# Mutating a minibinder against a Campylobacter lipoprotein

A tyrosine on a loop of the target, a Campylobacter lipoprotein, is the landmark of this binding site. The site also includes a histidine, a proline and a stretch of strands bearing an isoleucine and two lysines.

Target sequence: MKFYILVFSIFLMSSCSLKDQSIVDMNLKSQTLMFTQKYKITQNKMNAIVSMSYLNPVLDYTSQDDIFALSLTPNTFKIEKLEVFINNKKAKIEQLDKSYLKYLIQNHYTHYFRVYLSEMKEKTKFIAKICLNDLPCFELNFQKYPKSLYYRSEDIDTQYN

Starting binder, 72 residues: SISEDALDVIIEFVEFGDPDFGGNVAEFVRLLKDDGVTSIPDEYKDDKRDVAEFLRDNGYDEDADDLEEMVQ

This is the structural model for those sequences.
Amino acid sequence: MKFYILVFSIFLMSSCSLKDQSIVDMNLKSQTLMFTQKYKITQNKMNAIVSMSYLNPVLDYTSQDDIFALSLTPNTFKIEKLEVFINNKKAKIEQLDKSYLKYLIQNHYTHYFRVYLSEMKEKTKFIAKICLNDLPCFELNFQKYPKSLYYRSEDIDTQYN
Amino acid sequence: SISEDALDVIIEFVEFGDPDFGGNVAEFVRLLKDDGVTSIPDEYKDDKRDVAEFLRDNGYDEDADDLEEMVQ
Repeated sequence: MKFYILVFSIFLMSSCSLKDQSIVDMNLKSQTLMFTQKYKITQNKMNAIVSMSYLNPVLDYTSQDDIFALSLTPNTFKIEKLEVFINNKKAKIEQLDKSYLKYLIQNHYTHYFRVYLSEMKEKTKFIAKICLNDLPCFELNFQKYPKSLYYRSEDIDTQYN
Repeated sequence: SISEDALDVIIEFVEFGDPDFGGNVAEFVRLLKDDGVTSIPDEYKDDKRDVAEFLRDNGYDEDADDLEEMVQ
């Protein structure tokens, strides 16, 4: 009798964790925004926003690859050619797997890609060069650590006498 | 009804300073996201036109039609 009461109490605690999981998911999306860079493009009078997020800091596992999400909004913007180079190395581009969508703020009018290559262990920052259609290529800059942590540290130092 | 996702797209472009949008478009879009909105105040007539044109130009004709069906 008392053993079943203890086991039942443990199951009730697990049920309460469902709300905590929802909060964790929202926190993951907010953390991803800290590693997100955006650029606006125009082609044939159609505007689009390219958003690129460095995912490794928010993954729930360790990857042997450097992994980015690339988003194109609106998804009616036609893609004839898309190439991405990370620190001058050509990255692989695939449709974003559904398992990564929990890290992103989702929108029906957005097309999602996974951009990845073997981990650059010696690098502390990335320069992504994105070449879309016949537009001039553009660059997005990433750091492996959140920029806000670096910025807060500098602010603290400058306030000391 | 116009989808909230379409409205979020418009807000993103406004935040990038898209020159096709006037200064009231962000406020207009936030009005549209409010539950219970059934009519559009006359002061947003030009913003409604600009948003509808944006939606059609980007291939979202159904959302543009839904917006234009809303009574002023």

All structures and binding effects described here are computed, not measured.

The binder's first helix lies across the site. Its A6 and V9 rest against target Y109, F13 covers target N47, A48, I49 and P74, and F16 lies along target K38, Y39, K40 and I49. Binder E12 and D18 form salt bridges with target K38 and K40, respectively. Each round mutates the running best, initially this design.

## Round 1: V9S/F13T

V9S/F13T is predicted to destabilize the complex greatly. In helix 1, V9 meets target T73 and Y109, while F13 spans the patch around I49 and P74. With small polar replacements, the binder has no reliable placement. Lost hydrophobic contact is the likely cause, though neither mutation can be blamed separately.

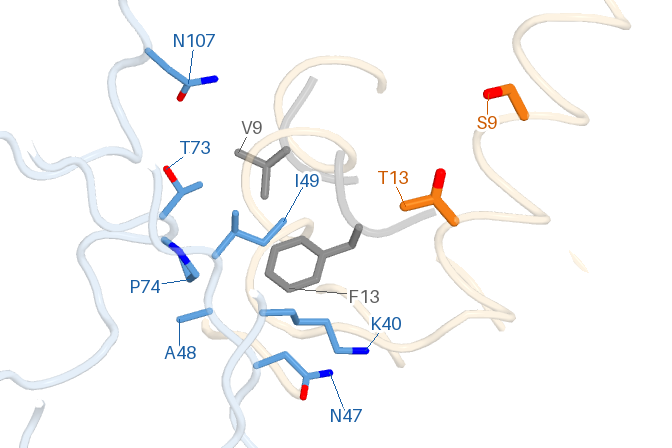
V9S/F13T overlaid on the earlier pose near target I49, T73 and P74, with old side chains gray, new ones orange and target residues blue. In every panel, a dashed line is a polar contact in that particular model; some don't hold up in repeat predictions, and the text doesn't count them.

## Round 2: V37L

V37L is expected to make little difference. Neither side chain at this binder loop position keeps contact with the target, and V37 stays.

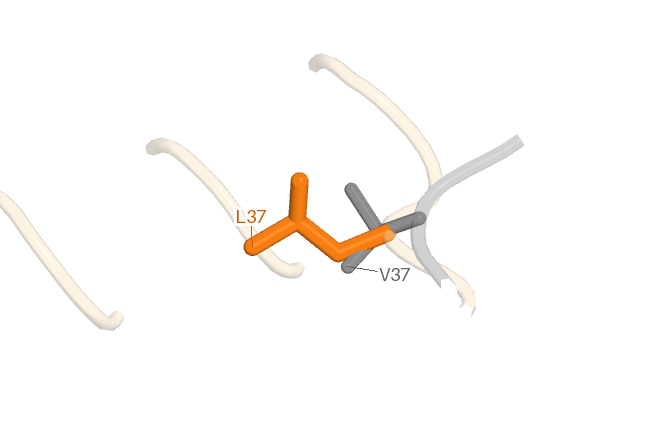
V37L, with no target residue close enough to draw.

## Round 3: F13Y/F16W

The pair F13Y/F16W is expected to hurt badly. Both helix 1 phenylalanines lie against the target's strands, and their replacements, although aromatic, leave the binding mode uncertain. The added hydroxyl or the larger indole may fit poorly, but their effects cannot be separated.

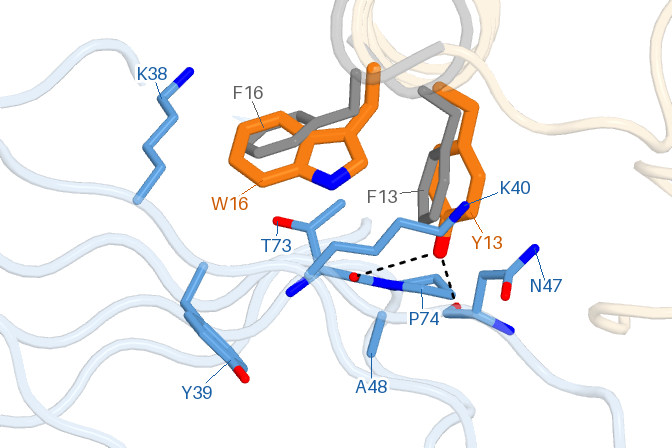
F13Y/F16W near target K38, K40, N47 and P74.

## Round 4: E12D

Predicted stability is about the same with E12D. On helix 1, glutamate pairs with target K38 and leans on I49, whereas the shorter aspartate only grazes them. These contacts appear to contribute little, and E12 is retained.

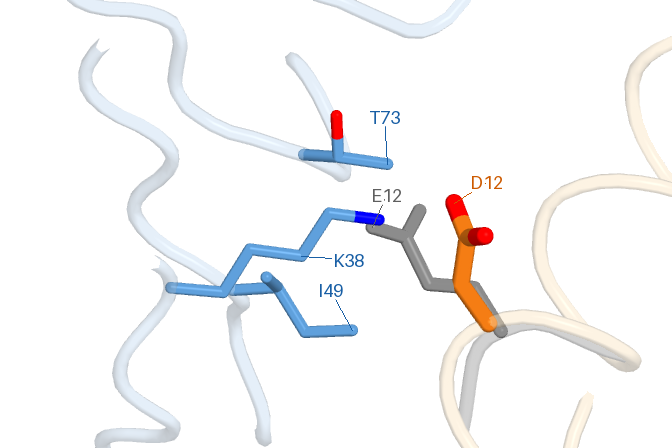
E12D near target K38, I49 and T73.

## Round 5: F13I

F13I is predicted to destabilize the complex severely. Without the ring that reaches from target N47 to P74, no dependable pose emerges. Isoleucine is also hydrophobic, which suggests that this patch selects for shape too.

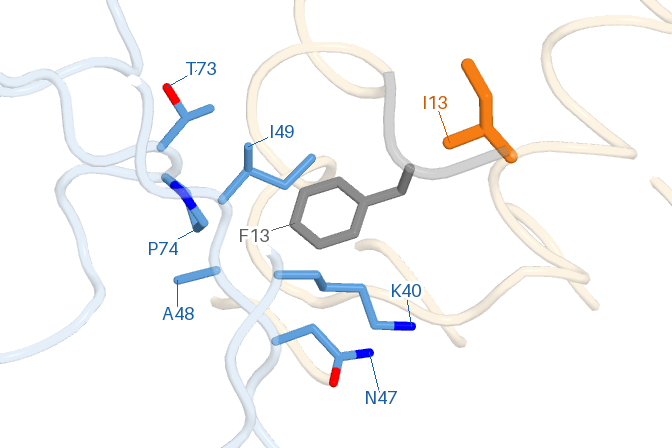
F13I overlaid on the earlier pose near target N47, I49 and P74.

## Round 6: F13V

The mutation F13V is expected to hurt greatly. The binder again lacks a well-defined position. Short, branched valine probably cannot cover the surface around target I49 as a flat ring does.

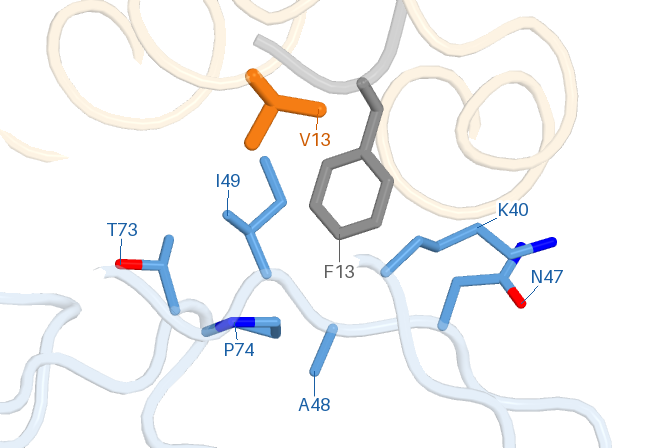
F13V near target A48, I49 and P74.

## Round 7: D18W

D18W is predicted to destabilize the complex. From the loop after helix 1, aspartate pairs with target K40 and hydrogen-bonds to N47. Tryptophan gives no trustworthy pose, perhaps because its bulk suits this polar edge poorly.

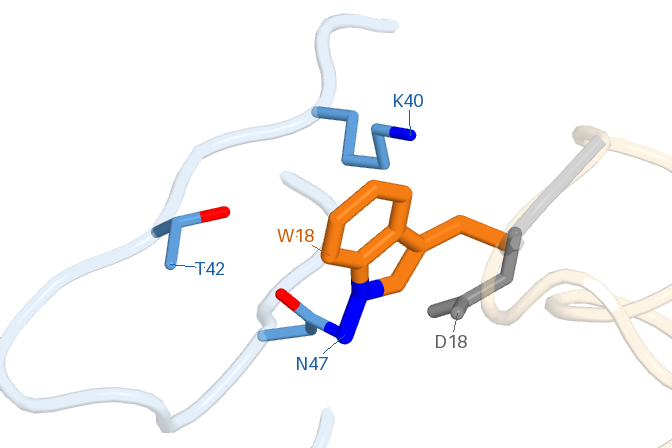
D18W near target K40, T42 and N47.

## Round 8: D18S

At the same position, D18S is expected to hurt. Serine is polar but uncharged, and the binder's placement becomes uncertain. It may offer too little to replace aspartate's contacts with target K40 and N47.

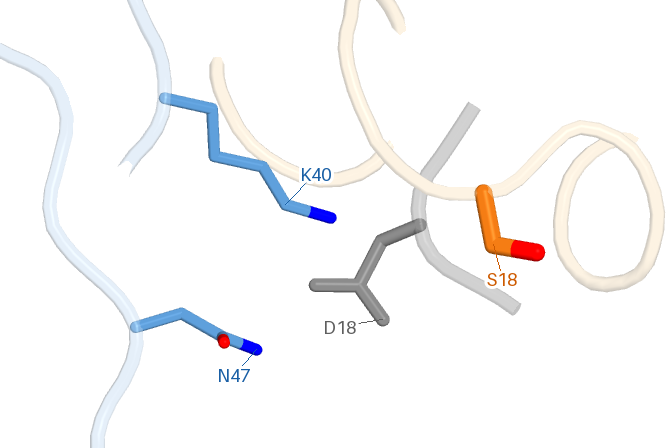
D18S overlaid on the earlier pose near target K40 and N47.

## Round 9: F13Q

A large destabilization is predicted for F13Q. No convincing docked arrangement remains. Glutamine has length, but its flexible, polar side chain is presumably a poor substitute for a ring against target I49 and P74.

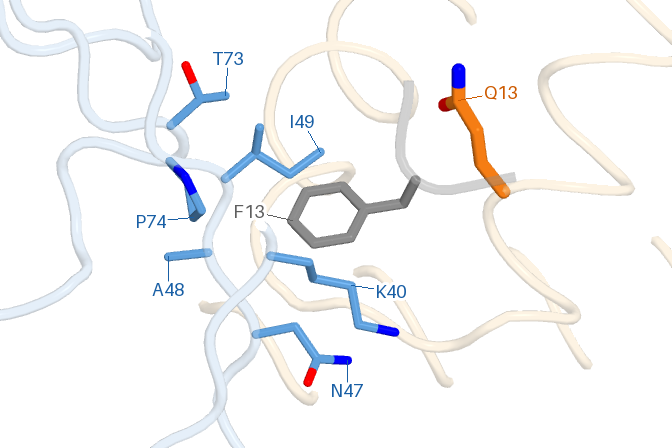
F13Q overlaid on the earlier pose near target N47, I49 and P74.

## Round 10: D18T

D18T is expected neither to help nor to hurt. Threonine gives up the salt bridge to target K40 and the hydrogen bond to N47, but rests against K40. Charge is therefore apparently dispensable here, and the methyl group that serine lacks may compensate through packing. The starting design remains the running best.

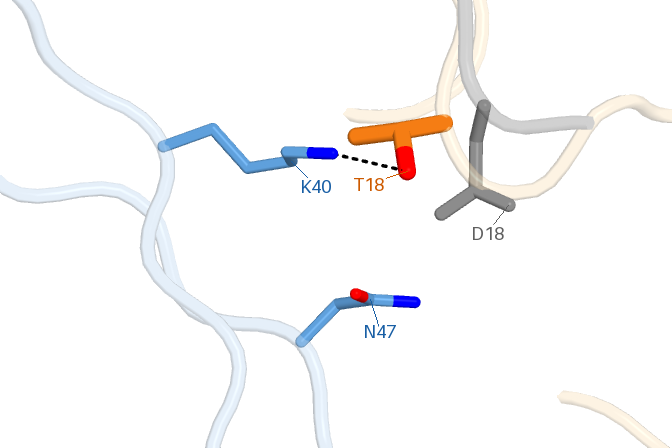
D18T near target K40 and N47.

## Round 11: V51A

V51A is predicted to stabilize the complex greatly and gives the new running best. Neither residue at this helix 3 position maintains contact with the target, although binder F13 now also reaches target T73. A smaller side chain might let the helices settle differently, but the contacts do not explain so large a gain.

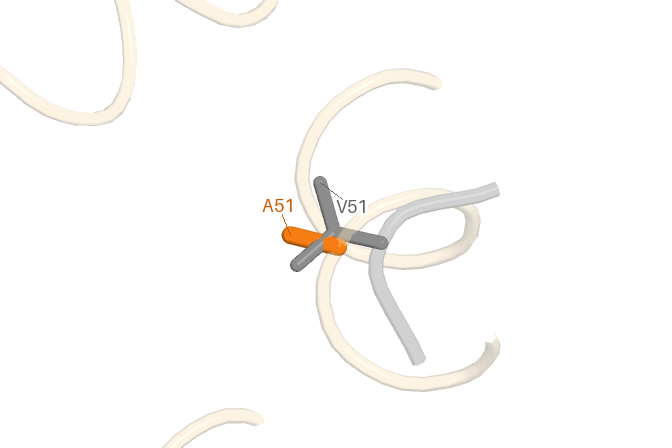
V51A, with no target residue close enough to draw.

## Round 12: F13D

F13D is expected to hurt severely. It replaces the ring lying on target I49, T73 and P74 with a short carboxylate, and the binder cannot be reliably placed. Burying a charge would probably add to the cost of lost packing.

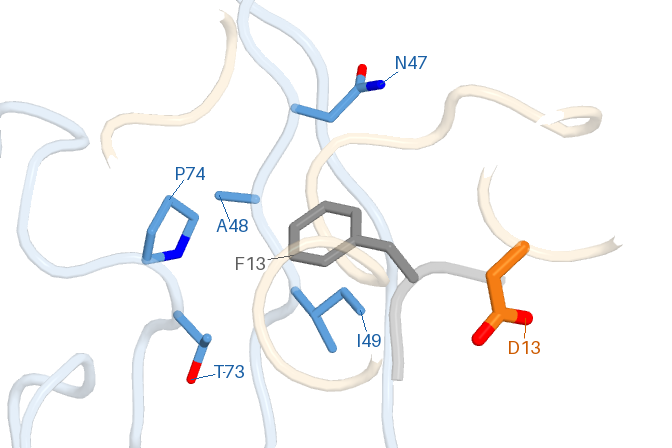
F13D overlaid on the earlier pose near target I49, T73 and P74.

## Round 13: Y60S

Y60S is predicted to destabilize the complex. In the running best, this binder loop tyrosine touches target P74, T76 and Y109 and hydrogen-bonds to N75. Serine keeps only Y109. Binder V9 also loses target T73, and binder N58 loses its backbone hydrogen bond to target T76, suggesting that bulk at position 60 supports the surrounding interface.

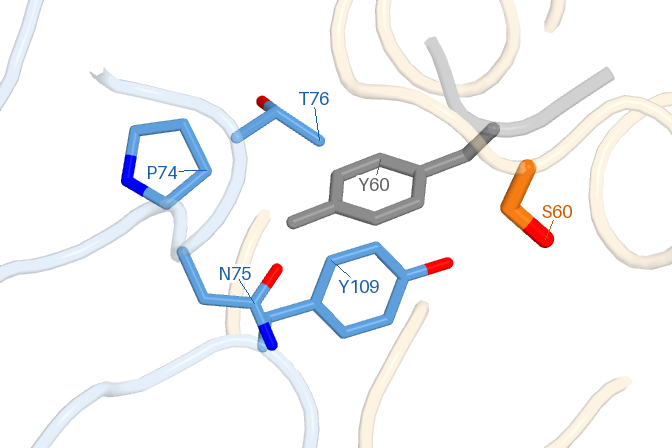
Y60S near target P74, N75, T76 and Y109.

## Round 14: F16L/Y60L

Together, F16L/Y60L are expected to help, and they join V51A in the running best. On helix 1, L16 retains target K40 and I49 but releases K38 and Y39, while L60 touches only target Y109.

Elsewhere, binder N58 leaves target P74 and gains hydrogen bonds to the backbone and side chain of target N47, which binder D18 releases. Binder F13 trades target T73 for K40. This rearrangement may outweigh the reduced packing, but neither leucine can be credited alone.

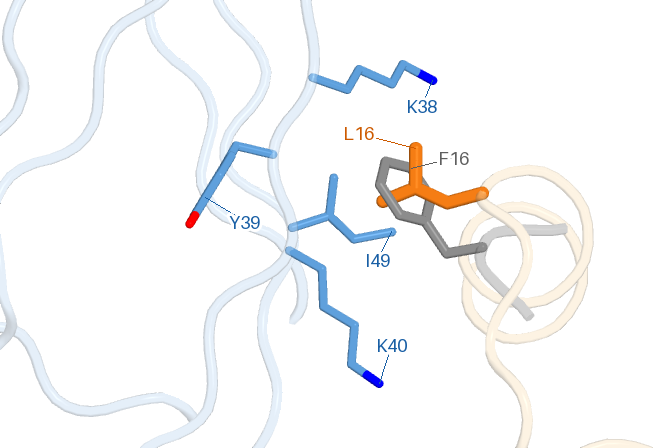
F16L near target K38, Y39, K40 and I49.

## Round 15: L16G

Destabilization is predicted for L16G. Leucine lies against target K40 and I49, whereas glycine makes no lasting contact. Lost packing and glycine's low helix propensity may both contribute, and L16 stays.

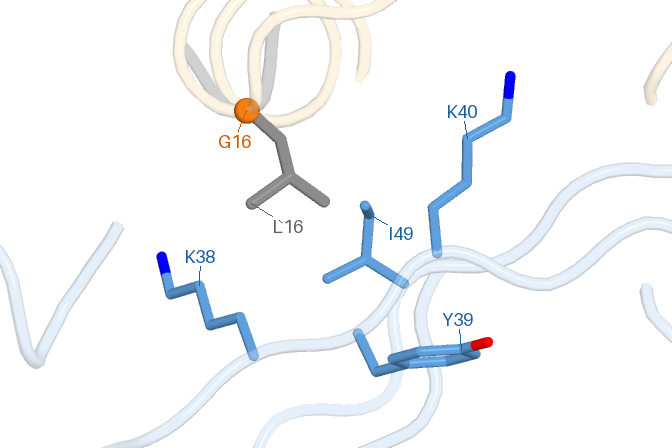
L16G near target K38, Y39, K40 and I49.

## Round 16: S3D

S3D is predicted to stabilize the complex and is carried forward. In the binder's N-terminal loop, serine only brushes target Y109, whereas aspartate sits against target H108 and hydrogen-bonds to it. Binder D5 gives up its own bond to that side chain and its contact with Y109. A carboxylate is a good partner for histidine and may be better placed at position 3.

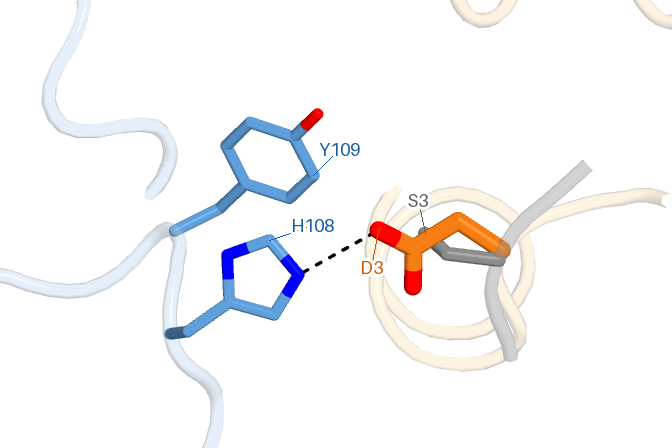
S3D near target H108 and Y109.

## Round 17: D18S

On this running best, D18S is expected to hurt greatly. Aspartate's packing and salt bridge with target K40 give way to a hydrogen bond, and the binder shifts. Its V9 loses target P74, its N58 loses a hydrogen bond to target N47, and its D63 no longer lies against target Y109. The penalty exceeds that in round 8, suggesting that the remodelled interface depends more on position 18.

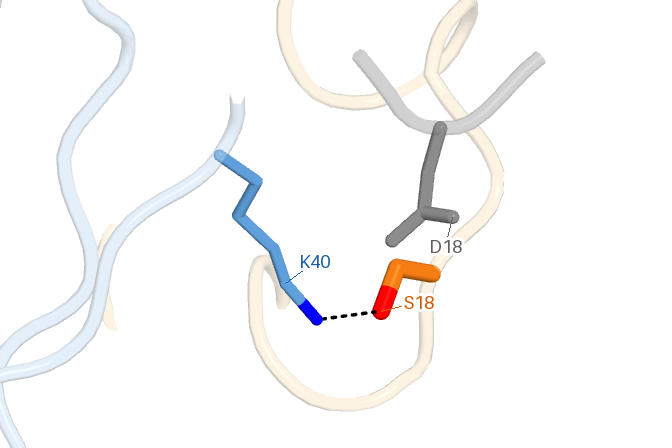
D18S near target K40, with the old binder overlaid on the new pose.

## The resulting design

The overall best carries S3D/F16L/V51A/Y60L. It is predicted to form a much more stable complex than the starting design, and its interface is modelled with confidence.

Final sequence: SIDEDALDVIIEFVELGDPDFGGNVAEFVRLLKDDGVTSIPDEYKDDKRDAAEFLRDNGLDEDADDLEEMVQ

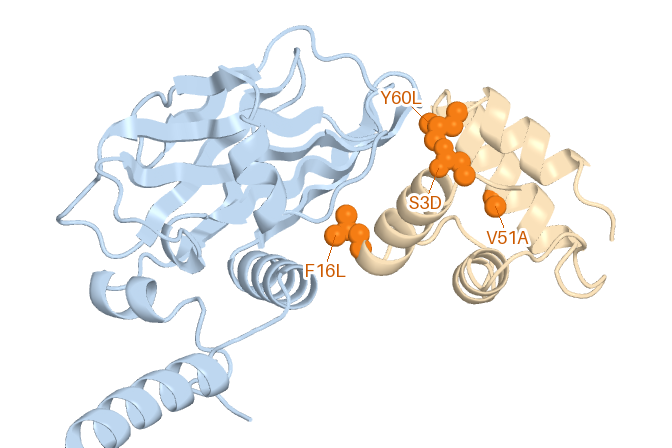
The final complex, with the target pale blue, the binder pale orange and side chains that differ from the start as orange spheres.

## What this target wants from a binder

Above all, the predictions favor phenylalanine at binder position 13, against target N47, A48, I49 and P74. Branched, polar and charged replacements are all expected to hurt greatly, as is tyrosine, though it is tested only alongside F16W.

Aspartate is favored at position 3, facing target H108, and at position 18, facing target K40. Threonine is tolerated at 18 in the starting design, but serine and tryptophan are disfavored. Position 12 accepts either acidic residue.

Positions 16 and 60 appear to need hydrophobic bulk, and leucines are favored as a pair. In the final model, L16 meets target K38 and I49, and L60 meets target P74, T76 and Y109. Glycine at 16 and serine at 60 are best avoided. Away from the interface, the predictions strongly prefer alanine to valine at binder position 51.